# Nanobody mutations against the anti-restriction nuclease

Target, the anti-restriction nuclease: MSGIENNICYQPLTWIGEGHYAQRVIVCAANKYILNNGEELIIPCVRHANPVLSTQLNVLKEAGVLDKVHCLPNNQGFIDQYYNWWSREDAYIIAKHADQIDYERNGHDRDLFSEGLY

Starting nanobody, numbered sequentially along the chain: QVQLVESGGGLVQAGGSLRLSCAASGSISSADSMGWYRQAPGKQRELVATIHGPSNTEYADSVKGRFTISRDNAKNTVYLQMNSLKPEDTAVYYCRHGELRAGRSTSYWGQGTQVTVSS

Backbone model:
Amino acid sequence: MSGIENNICYQPLTWIGEGHYAQRVIVCAANKYILNNGEELIIPCVRHANPVLSTQLNVLKEAGVLDKVHCLPNNQGFIDQYYNWWSREDAYIIAKHADQIDYERNGHDRDLFSEGLY
Amino acid sequence: QVQLVESGGGLVQAGGSLRLSCAASGSISSADSMGWYRQAPGKQRELVATIHGPSNTEYADSVKGRFTISRDNAKNTVYLQMNSLKPEDTAVYYCRHGELRAGRSTSYWGQGTQVTVSS
Repeated sequence: MSGIENNICYQPLTWIGEGHYAQRVIVCAANKYILNNGEELIIPCVRHANPVLSTQLNVLKEAGVLDKVHCLPNNQGFIDQYYNWWSREDAYIIAKHADQIDYERNGHDRDLFSEGLY
Repeated sequence: QVQLVESGGGLVQAGGSLRLSCAASGSISSADSMGWYRQAPGKQRELVATIHGPSNTEYADSVKGRFTISRDNAKNTVYLQMNSLKPEDTAVYYCRHGELRAGRSTSYWGQGTQVTVSS
């Protein structure tokens, strides 16, 4: 746990009131793209390398929204049940806390891979 | 709502250093992205650096190795350490907070702080 009362493994439930938290769970892989205007686009996926990726990225490129057709490894992350995006390293911490990881299939001791979840 | 206040800009000689700060008020999630953008006169605003969550960082190629982004969640503050400054780094630097909720992306921007690097 780092920082004052900040534990990334828990989601504050502010709509209920102070002091209410839910354990985060990692739901699926998600690629993050930084668009030409500086905004972020999060695209959930089954796995970071997937058969529809080039088609989706080419549509965005043709629209002038995105120049790159690759997701950089640093931006290959995951979403939780509240649609927050987490890097592989942070998602590993969350998924470990929620007891979601098949460690043999994940094959890495600090980064989460989708094979470790499903 | 989130309000962002930048500080730390100024005039500096080429090769010098500056540290920008951006203090956020209001509701900030540790899951959110924060970052720095810059805009020089007559140019479009461009990404300088981002940090997503506690540790995931990304930098523009033009600043890699010279600039470092960091955040202090206890203070709701993001920093940009700028070393080996060049005249090309002269710009207004804007702090950004990015919030993605239920398929909706919302950006909050600070007022900007001027950085001027003299040759």

All structures and binding effects described here are computed predictions, and none is measured.

## P54W and L100V

The first mutant combines P54W in CDR2 with L100V in CDR3, and it ranks far worse than the starting design, which remains the reference. In that design, binder P54 rests against target I8 and D90, and binder L100 against target I42. The mutant cannot be placed reliably on the target, so its contacts are unknown. Tryptophan may be too bulky or valine too short, but the two effects cannot be separated.

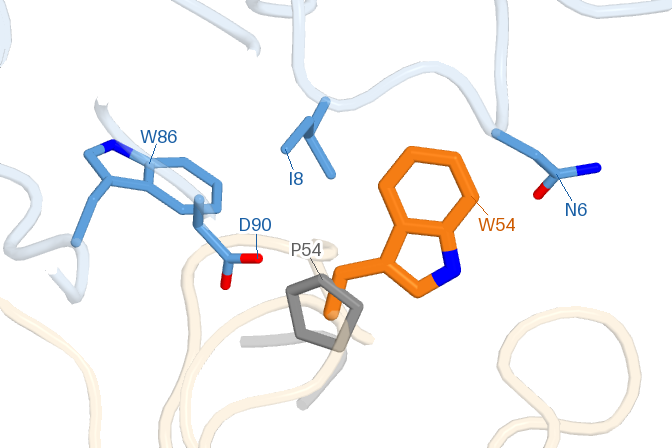
P54W near target N6, I8, W86 and D90, with the old side chain in gray, the new one in orange and target residues in blue. Only one of the repeated predictions is pictured each time, with dashes for its possible hydrogen bonds; the description keeps to bonds found in a majority of the models.

## S33A and H52L

S33A in CDR1 and H52L in CDR2 together give a large predicted loss. In the reference, binder S33 hydrogen-bonds to target E40, while binder H52 hydrogen-bonds to target K32 and lies against W85. Neither new side chain can form a hydrogen bond, which may be why no dependable model of the complex emerges.

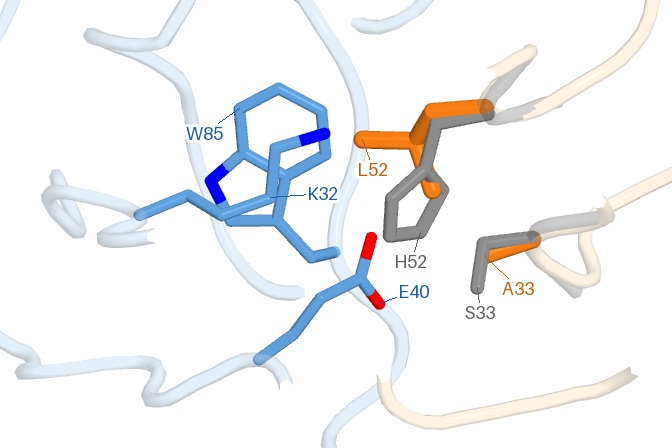
S33A and H52L overlaid on the reference pose, with target K32, E40 and W85.

## S29Y and E58D

Pairing S29Y in CDR1 with E58D in CDR2 is expected to hurt. Binder S29 has no stable partner, whereas the tyrosine reaches target P12. The shorter acid at position 58 keeps the hydrogen bond to target N75, and binder R96 gains a salt bridge with target E40. These contacts look favorable and do not explain the loss.

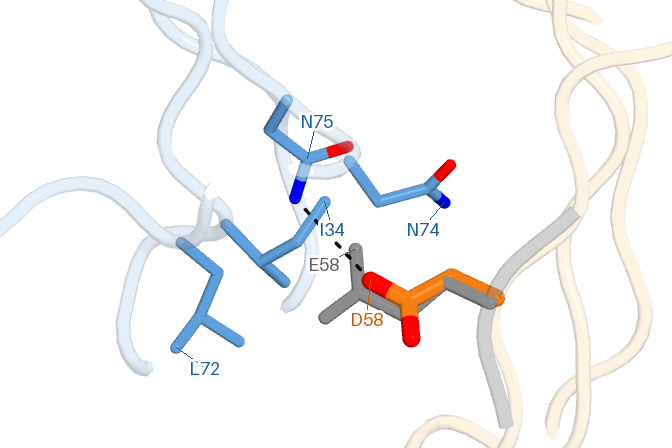
E58D with target I34, L72, N74 and N75.

## A31N and S107H

A31N in CDR1 with S107H in CDR3 is predicted to impair binding severely. Binder A31 sits against target N84 and W86, and binder S107 hydrogen-bonds to target E39. Both mutations put larger side chains where small ones already touch the target. Crowding is therefore possible, although the mutant's placement is too uncertain to show it.

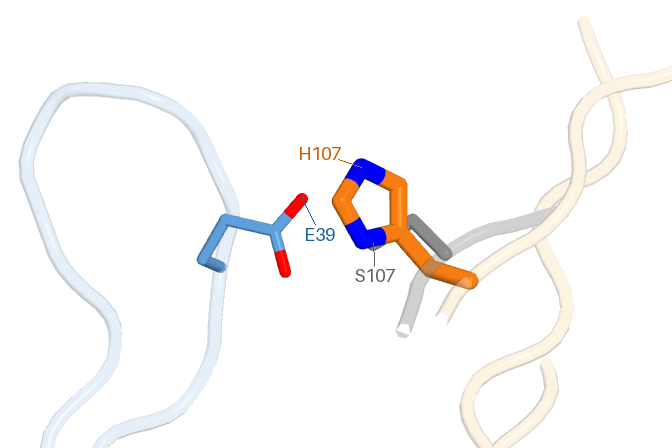
S107H overlaid on the reference pose, beside target E39.

## R101K and A102V

The neighboring CDR3 mutations R101K and A102V are predicted to improve binding, and this mutant becomes the reference. Binder R101 only grazes target N84. The lysine hydrogen-bonds to that residue and to the backbone of target Y82, and lies along Y83. Binder A102 has no lasting contact, but valine nestles against target P44, I79 and Y83 and pairs its backbone with that of Y83. A branched nonpolar side chain plausibly suits this hydrophobic patch, though either mutation could be responsible for the gain.

Elsewhere, binder H52 now touches target W86, binder S55 touches target E89, and binder R96 forms a salt bridge with target E40. Hydrogen bonds are lost from binder S33, H52 and N56 to target E40, K32 and the N74 backbone, respectively.

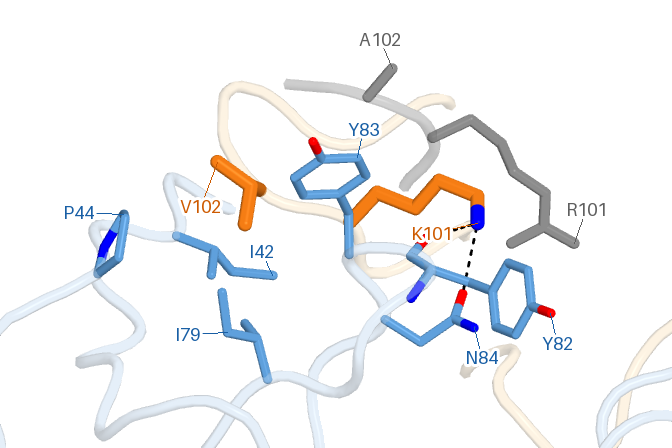
R101K and A102V with target I42, P44, I79, Y82, Y83 and N84, the earlier binder overlaid on the new pose.

## L100F and G103I

With L100F and G103I in CDR3, the design ranks far worse. Binder L100 contacts target E40, I42 and W85, and the backbones of binder L100 and G103 hydrogen-bond to those of target W85 and I42, respectively. The mutant loses this pairing: the phenylalanine touches target I42 and Y83, and the isoleucine finds no stable partner.

The surrounding contacts that shifted with R101K and A102V also revert. The larger side chains may keep CDR3 from lying close along the target's strands.

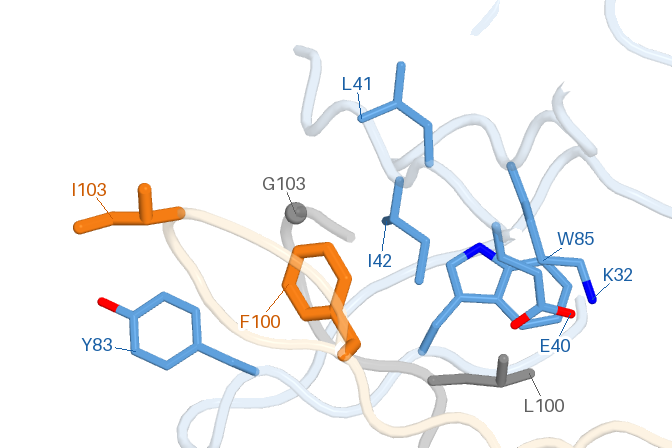
L100F and G103I with target K32, E40, L41, I42, Y83 and W85.

## H52W and K101Q

H52W in CDR2 plus K101Q in CDR3 is predicted to be very harmful. Binder H52 fits against target W85 and W86 and hydrogen-bonds to the W85 backbone, while binder K101 engages target Y82, Y83 and N84. The mutant has no trustworthy bound arrangement. Tryptophan may overfill the space at 52, and glutamine lacks lysine's reach and charge, but neither explanation is tested alone.

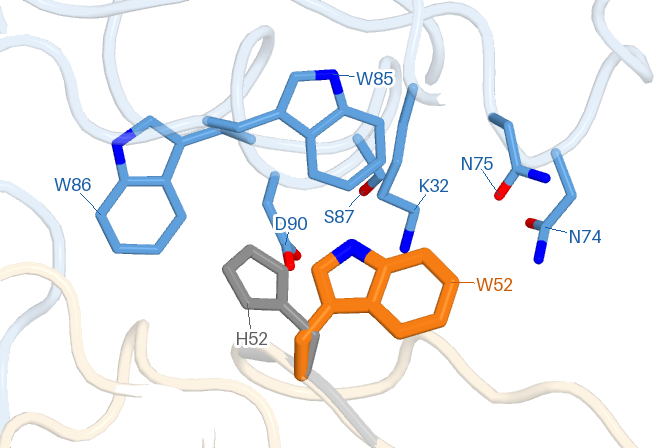
H52W overlaid on the reference pose, among target K32, N74, N75, W85, W86, S87 and D90.

## H52Q and P54I

H52Q and P54I, both in CDR2, bring a predicted gain and are carried forward. Glutamine at 52 keeps the contact with target W85 and the hydrogen bond to its backbone, while giving up W86. Isoleucine at 54 touches target I8 as proline does.

The backbones of binder I54 and S55 now hydrogen-bond to target D90, a helix residue that the proline merely rests against. Replacing proline frees a backbone NH, a good partner for a carboxylate. That is a plausible source of the gain, although H52Q may contribute too.

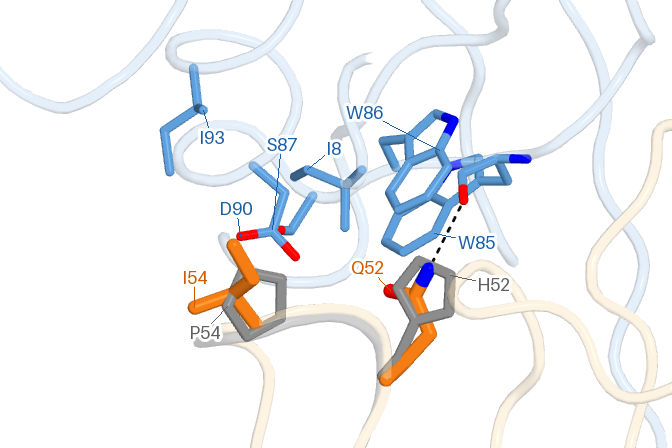
H52Q and P54I with target I8, W85, W86, S87, D90 and I93.

## K101W and V102N

A large predicted loss follows from K101W and V102N in CDR3. Neither new residue holds on to the target, so the hydrogen bonds to target Y82, Y83 and N84 disappear, along with the packing against P44, I79 and Y83. Binder S55 and L100 also lose contacts, although the backbone of binder T57 gains a hydrogen bond to target N74. Polar asparagine is probably a poor match for the hydrophobic patch, and tryptophan may not fit where the flexible lysine does.

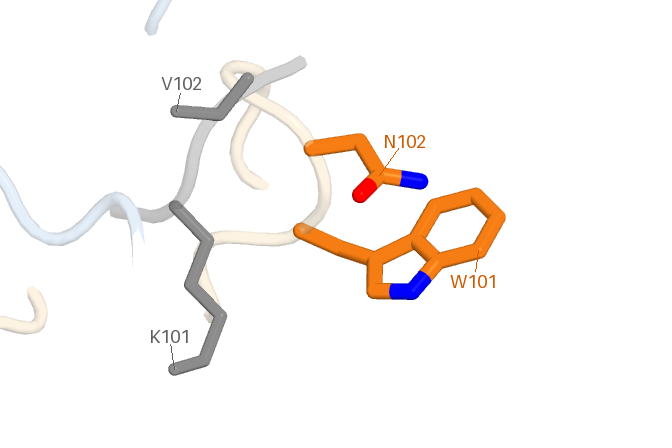
K101W and V102N, with the reference binder overlaid on the mutant's pose.

## R96A and G103L

The CDR3 mutant carrying R96A and G103L ranks far worse. Alanine cannot make the salt bridge that binder R96 forms with target E40, and leucine adds bulk where the backbone of binder G103 pairs with target I42. Either could unsettle the loop, but the modelled complex is too uncertain to say what takes the place of these contacts.

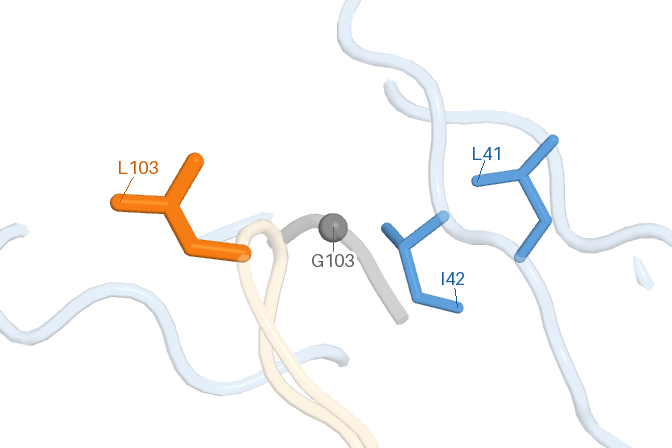
G103L beside target L41 and I42.

## S30I

S30I, alone in CDR1, is expected to help and joins the reference. The serine only brushes target I8, R24 and W86, whereas the isoleucine settles against I8. With no other contact changing, the likely benefit is added hydrophobic packing on a target loop residue that binder I54 already touches.

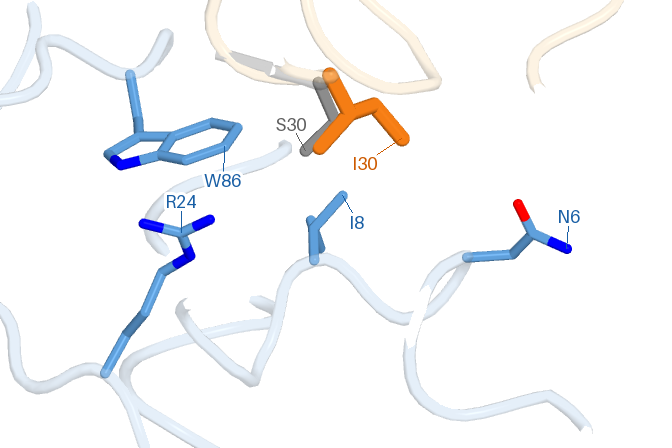
S30I with target N6, I8, R24 and W86.

## L100V and S105I

Combining L100V and S105I in CDR3 is predicted to be harmful. Binder L100 contacts target K32, E40, I42 and W85 and pairs with the W85 backbone, but valine makes only glancing contact with target Y83 and N84. Binder S105 hydrogen-bonds to both the backbone and the side chain of target E40. Isoleucine leans on target E40 and I42 without those bonds.

Binder K101 also loses its hydrogen bonds to target Y82 and N84, and binder R104 leaves target L35. The new nonpolar contact apparently does not make up for a more loosely held loop.

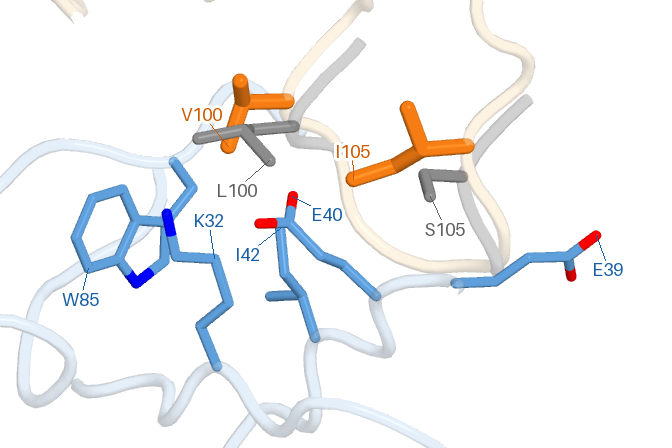
L100V and S105I with target K32, E39, E40, I42 and W85.

## N56S

The single CDR2 mutation N56S ranks worse. Binder N56 lies against target S87, while the shorter serine scarcely reaches S87 or D90. Binder L100 also loses touch with target K32. Serine stays polar but probably leaves this part of the interface less well filled.

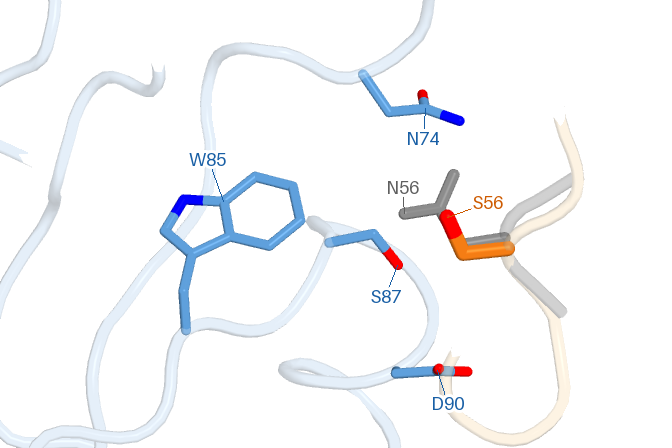
N56S with target N74, W85, S87 and D90.

## S33K and S107F

S33K in CDR1 and S107F in CDR3 are together predicted to be helpful, making this mutant the reference. Binder S33 and S107 by now only skim target E40 and E39, respectively. The lysine forms a salt bridge with target E40, despite coming close to the like charge of target K32, and the phenylalanine rests against E40.

Binder R96 trades its own salt bridge with target E40 for a hydrogen bond to the backbone of target G38. Binder R104 gains contact with target E39, and the backbone of framework residue N73 bonds to target N6. Meanwhile, target E40 loses its packing with binder L100 and a hydrogen bond from binder S105. Longer side chains seem to engage this acidic strand better, though neither mutation can take the credit alone.

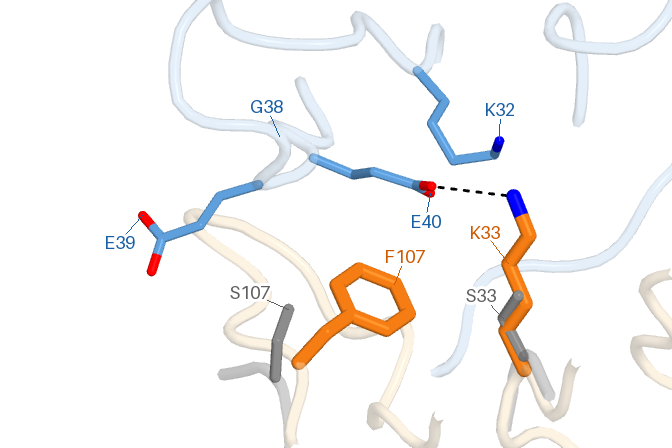
S33K and S107F with target K32, G38, E39 and E40.

## I54L

I54L in CDR2 is predicted to be harmless but no improvement, so the reference keeps isoleucine. Leucine preserves the contact with target I8 and the backbone hydrogen bond to target D90. It loses target I93, and binder T106 stops packing against target E39. The exact branching at 54 seems to matter little when both side chains are aliphatic and leave the backbone NH free.

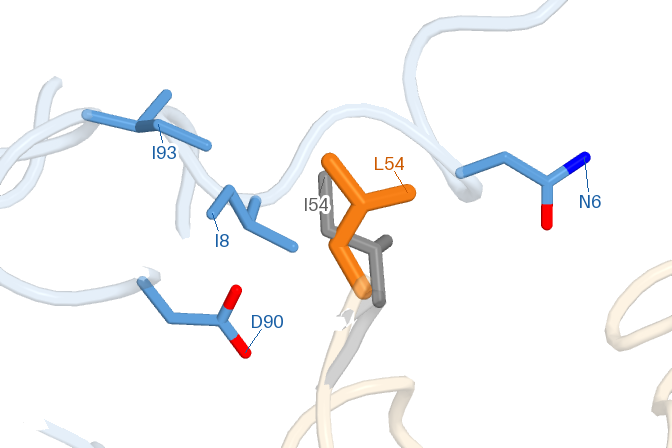
I54L with target N6, I8, D90 and I93.

## L100W and F107L

L100W with F107L, both in CDR3, is predicted to impair binding. Tryptophan at 100 still touches target I42 and adds a hydrogen bond to the Y83 backbone, but it loses target K32 and W85, including the backbone pairing. At 107, contact moves from target E40 to G38 and E39.

Binder Q52 switches its hydrogen bond from the target W85 backbone to K32. Binder R96 and K101 lose their bonds to the target backbone, while binder S105 regains its own. These shifts suggest that the interface rearranges around the large ring, although F107L may share the blame.

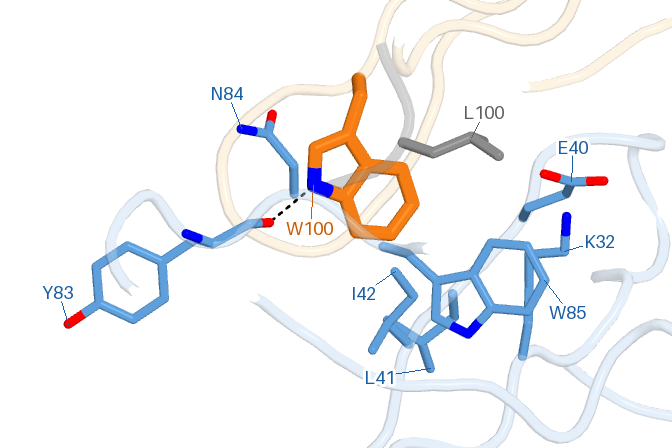
L100W with target K32, E40, L41, I42, Y83, N84 and W85.

## S29Y

On its own, S29Y in CDR1 ranks about the same as the reference and is not kept. The serine hardly reaches target R24, while the tyrosine lies against target P12 and T14. Binder R96 regains its salt bridge with target E40, but binder N73 loses its bond to target N6 and binder T106 its packing against target E39, so the changes may cancel. This points to E58D as the cause of the earlier paired loss, though the reference has changed since then.

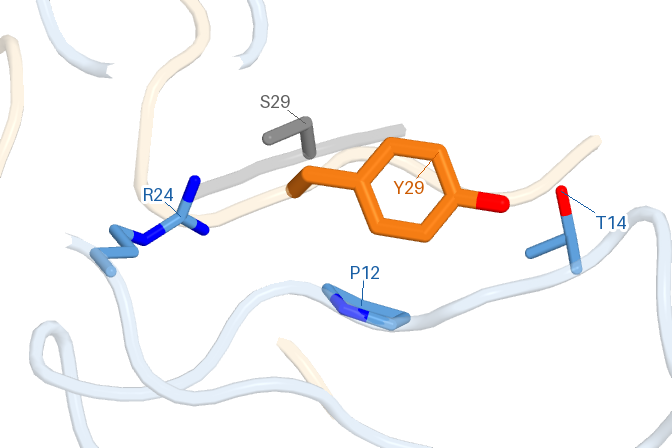
S29Y with target P12, T14 and R24.

## G103V

G103V in CDR3 is expected to hurt. The glycine's backbone hydrogen bond with target I42 disappears, and valine makes no lasting contact in its place. Binder L100 also loses target I42, and binder R104 no longer lies against target E39. This mutant isolates position 103 and suggests that the loop needs glycine's small size or backbone freedom to pair with the target strand.

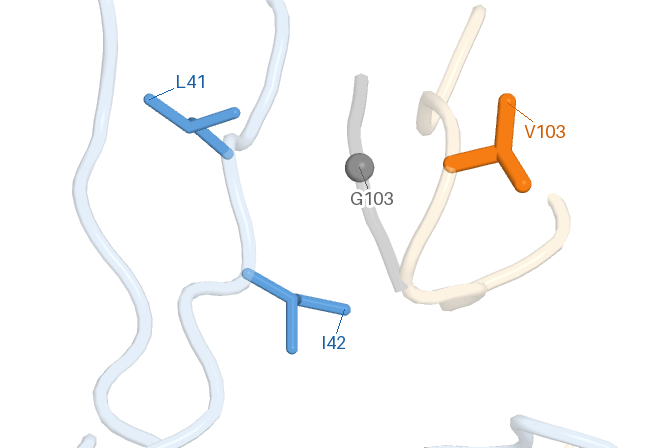
G103V beside target L41 and I42.

## N56Y and G103I

N56Y in CDR2 with G103I in CDR3 gives a large predicted loss. The tyrosine keeps asparagine's contact with target S87, adds N74 and W85, and hydrogen-bonds to K32 and N75. Isoleucine at 103 touches target Y83 but loses the backbone pairing with I42, which binder V102 now contacts.

Binder E58 comes close to the like charge of target E40, binder I30 and N73 let go of target N6, and binder R96 loses target G38. Given the other mutants at 103, G103I is the likelier cause, and the effect of N56Y alone remains unknown.

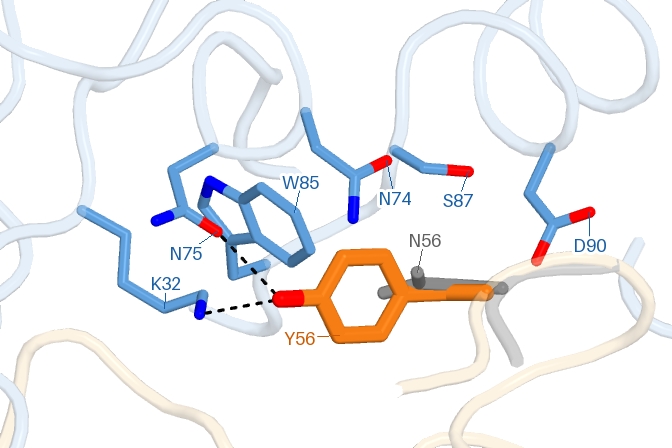
N56Y with target K32, N74, N75, W85, S87 and D90.

## The final design

The best design overall carries S30I, S33K, H52Q, P54I, R101K, A102V and S107F. It ranks far better than the starting nanobody, and its interface is predicted with confidence.

Final sequence: QVQLVESGGGLVQAGGSLRLSCAASGSISIADKMGWYRQAPGKQRELVATIQGISNTEYADSVKGRFTISRDNAKNTVYLQMNSLKPEDTAVYYCRHGELKVGRSTFYWGQGTQVTVSS

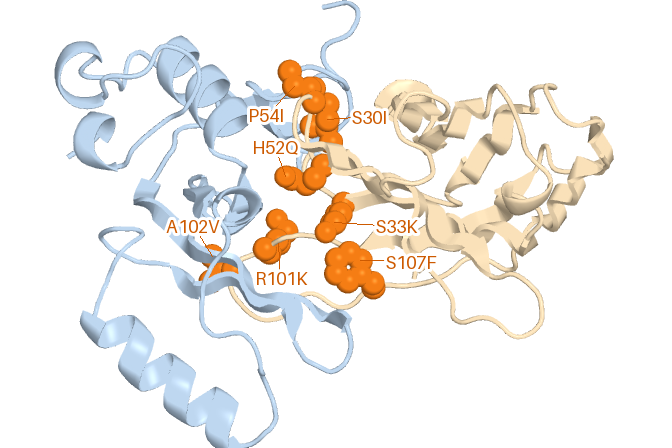
The whole final complex, with the target in pale blue, the binder in pale orange and the side chains that differ from the start as orange spheres.

## What this target wants from a binder

The predictions favor a CDR3 that lies backbone to backbone with the target's strands. Binder L100, V102, G103 and S105 pair with target W85, Y83, I42 and E40, respectively. The preferred residues are leucine at 100, a long hydrogen-bond donor such as lysine at 101, a compact hydrophobic residue at 102, glycine at 103 and a small polar residue at 105. Around the acidic target E39 and E40, the favored design supplies positive charge from K33 and R104, a hydroxyl from T106 and an aromatic ring from F107.

Outside CDR3, the predictions favor aliphatic side chains against target I8: isoleucine at binder position 30, and isoleucine or leucine at 54. Binder Q52 offers a polar group to the target W85 backbone, the binder backbone at 54 and 55 bonds to target D90, and binder N56 covers target S87. The small binder A31 fits against target N84 and W86, and framework D72 and N73 reach target N6.

The clearest things to avoid are a bulky side chain at binder position 103 and shortening N56 to serine, since each is a predicted loss on its own. Valine or an aromatic ring at 100, leucine or tryptophan at 52, tryptophan at 54 and the tested replacements of K101 and V102 also rank worse, though always alongside another mutation. Added side-chain contacts do not reliably improve predicted binding, especially when the backbone pairing of CDR3 is lost.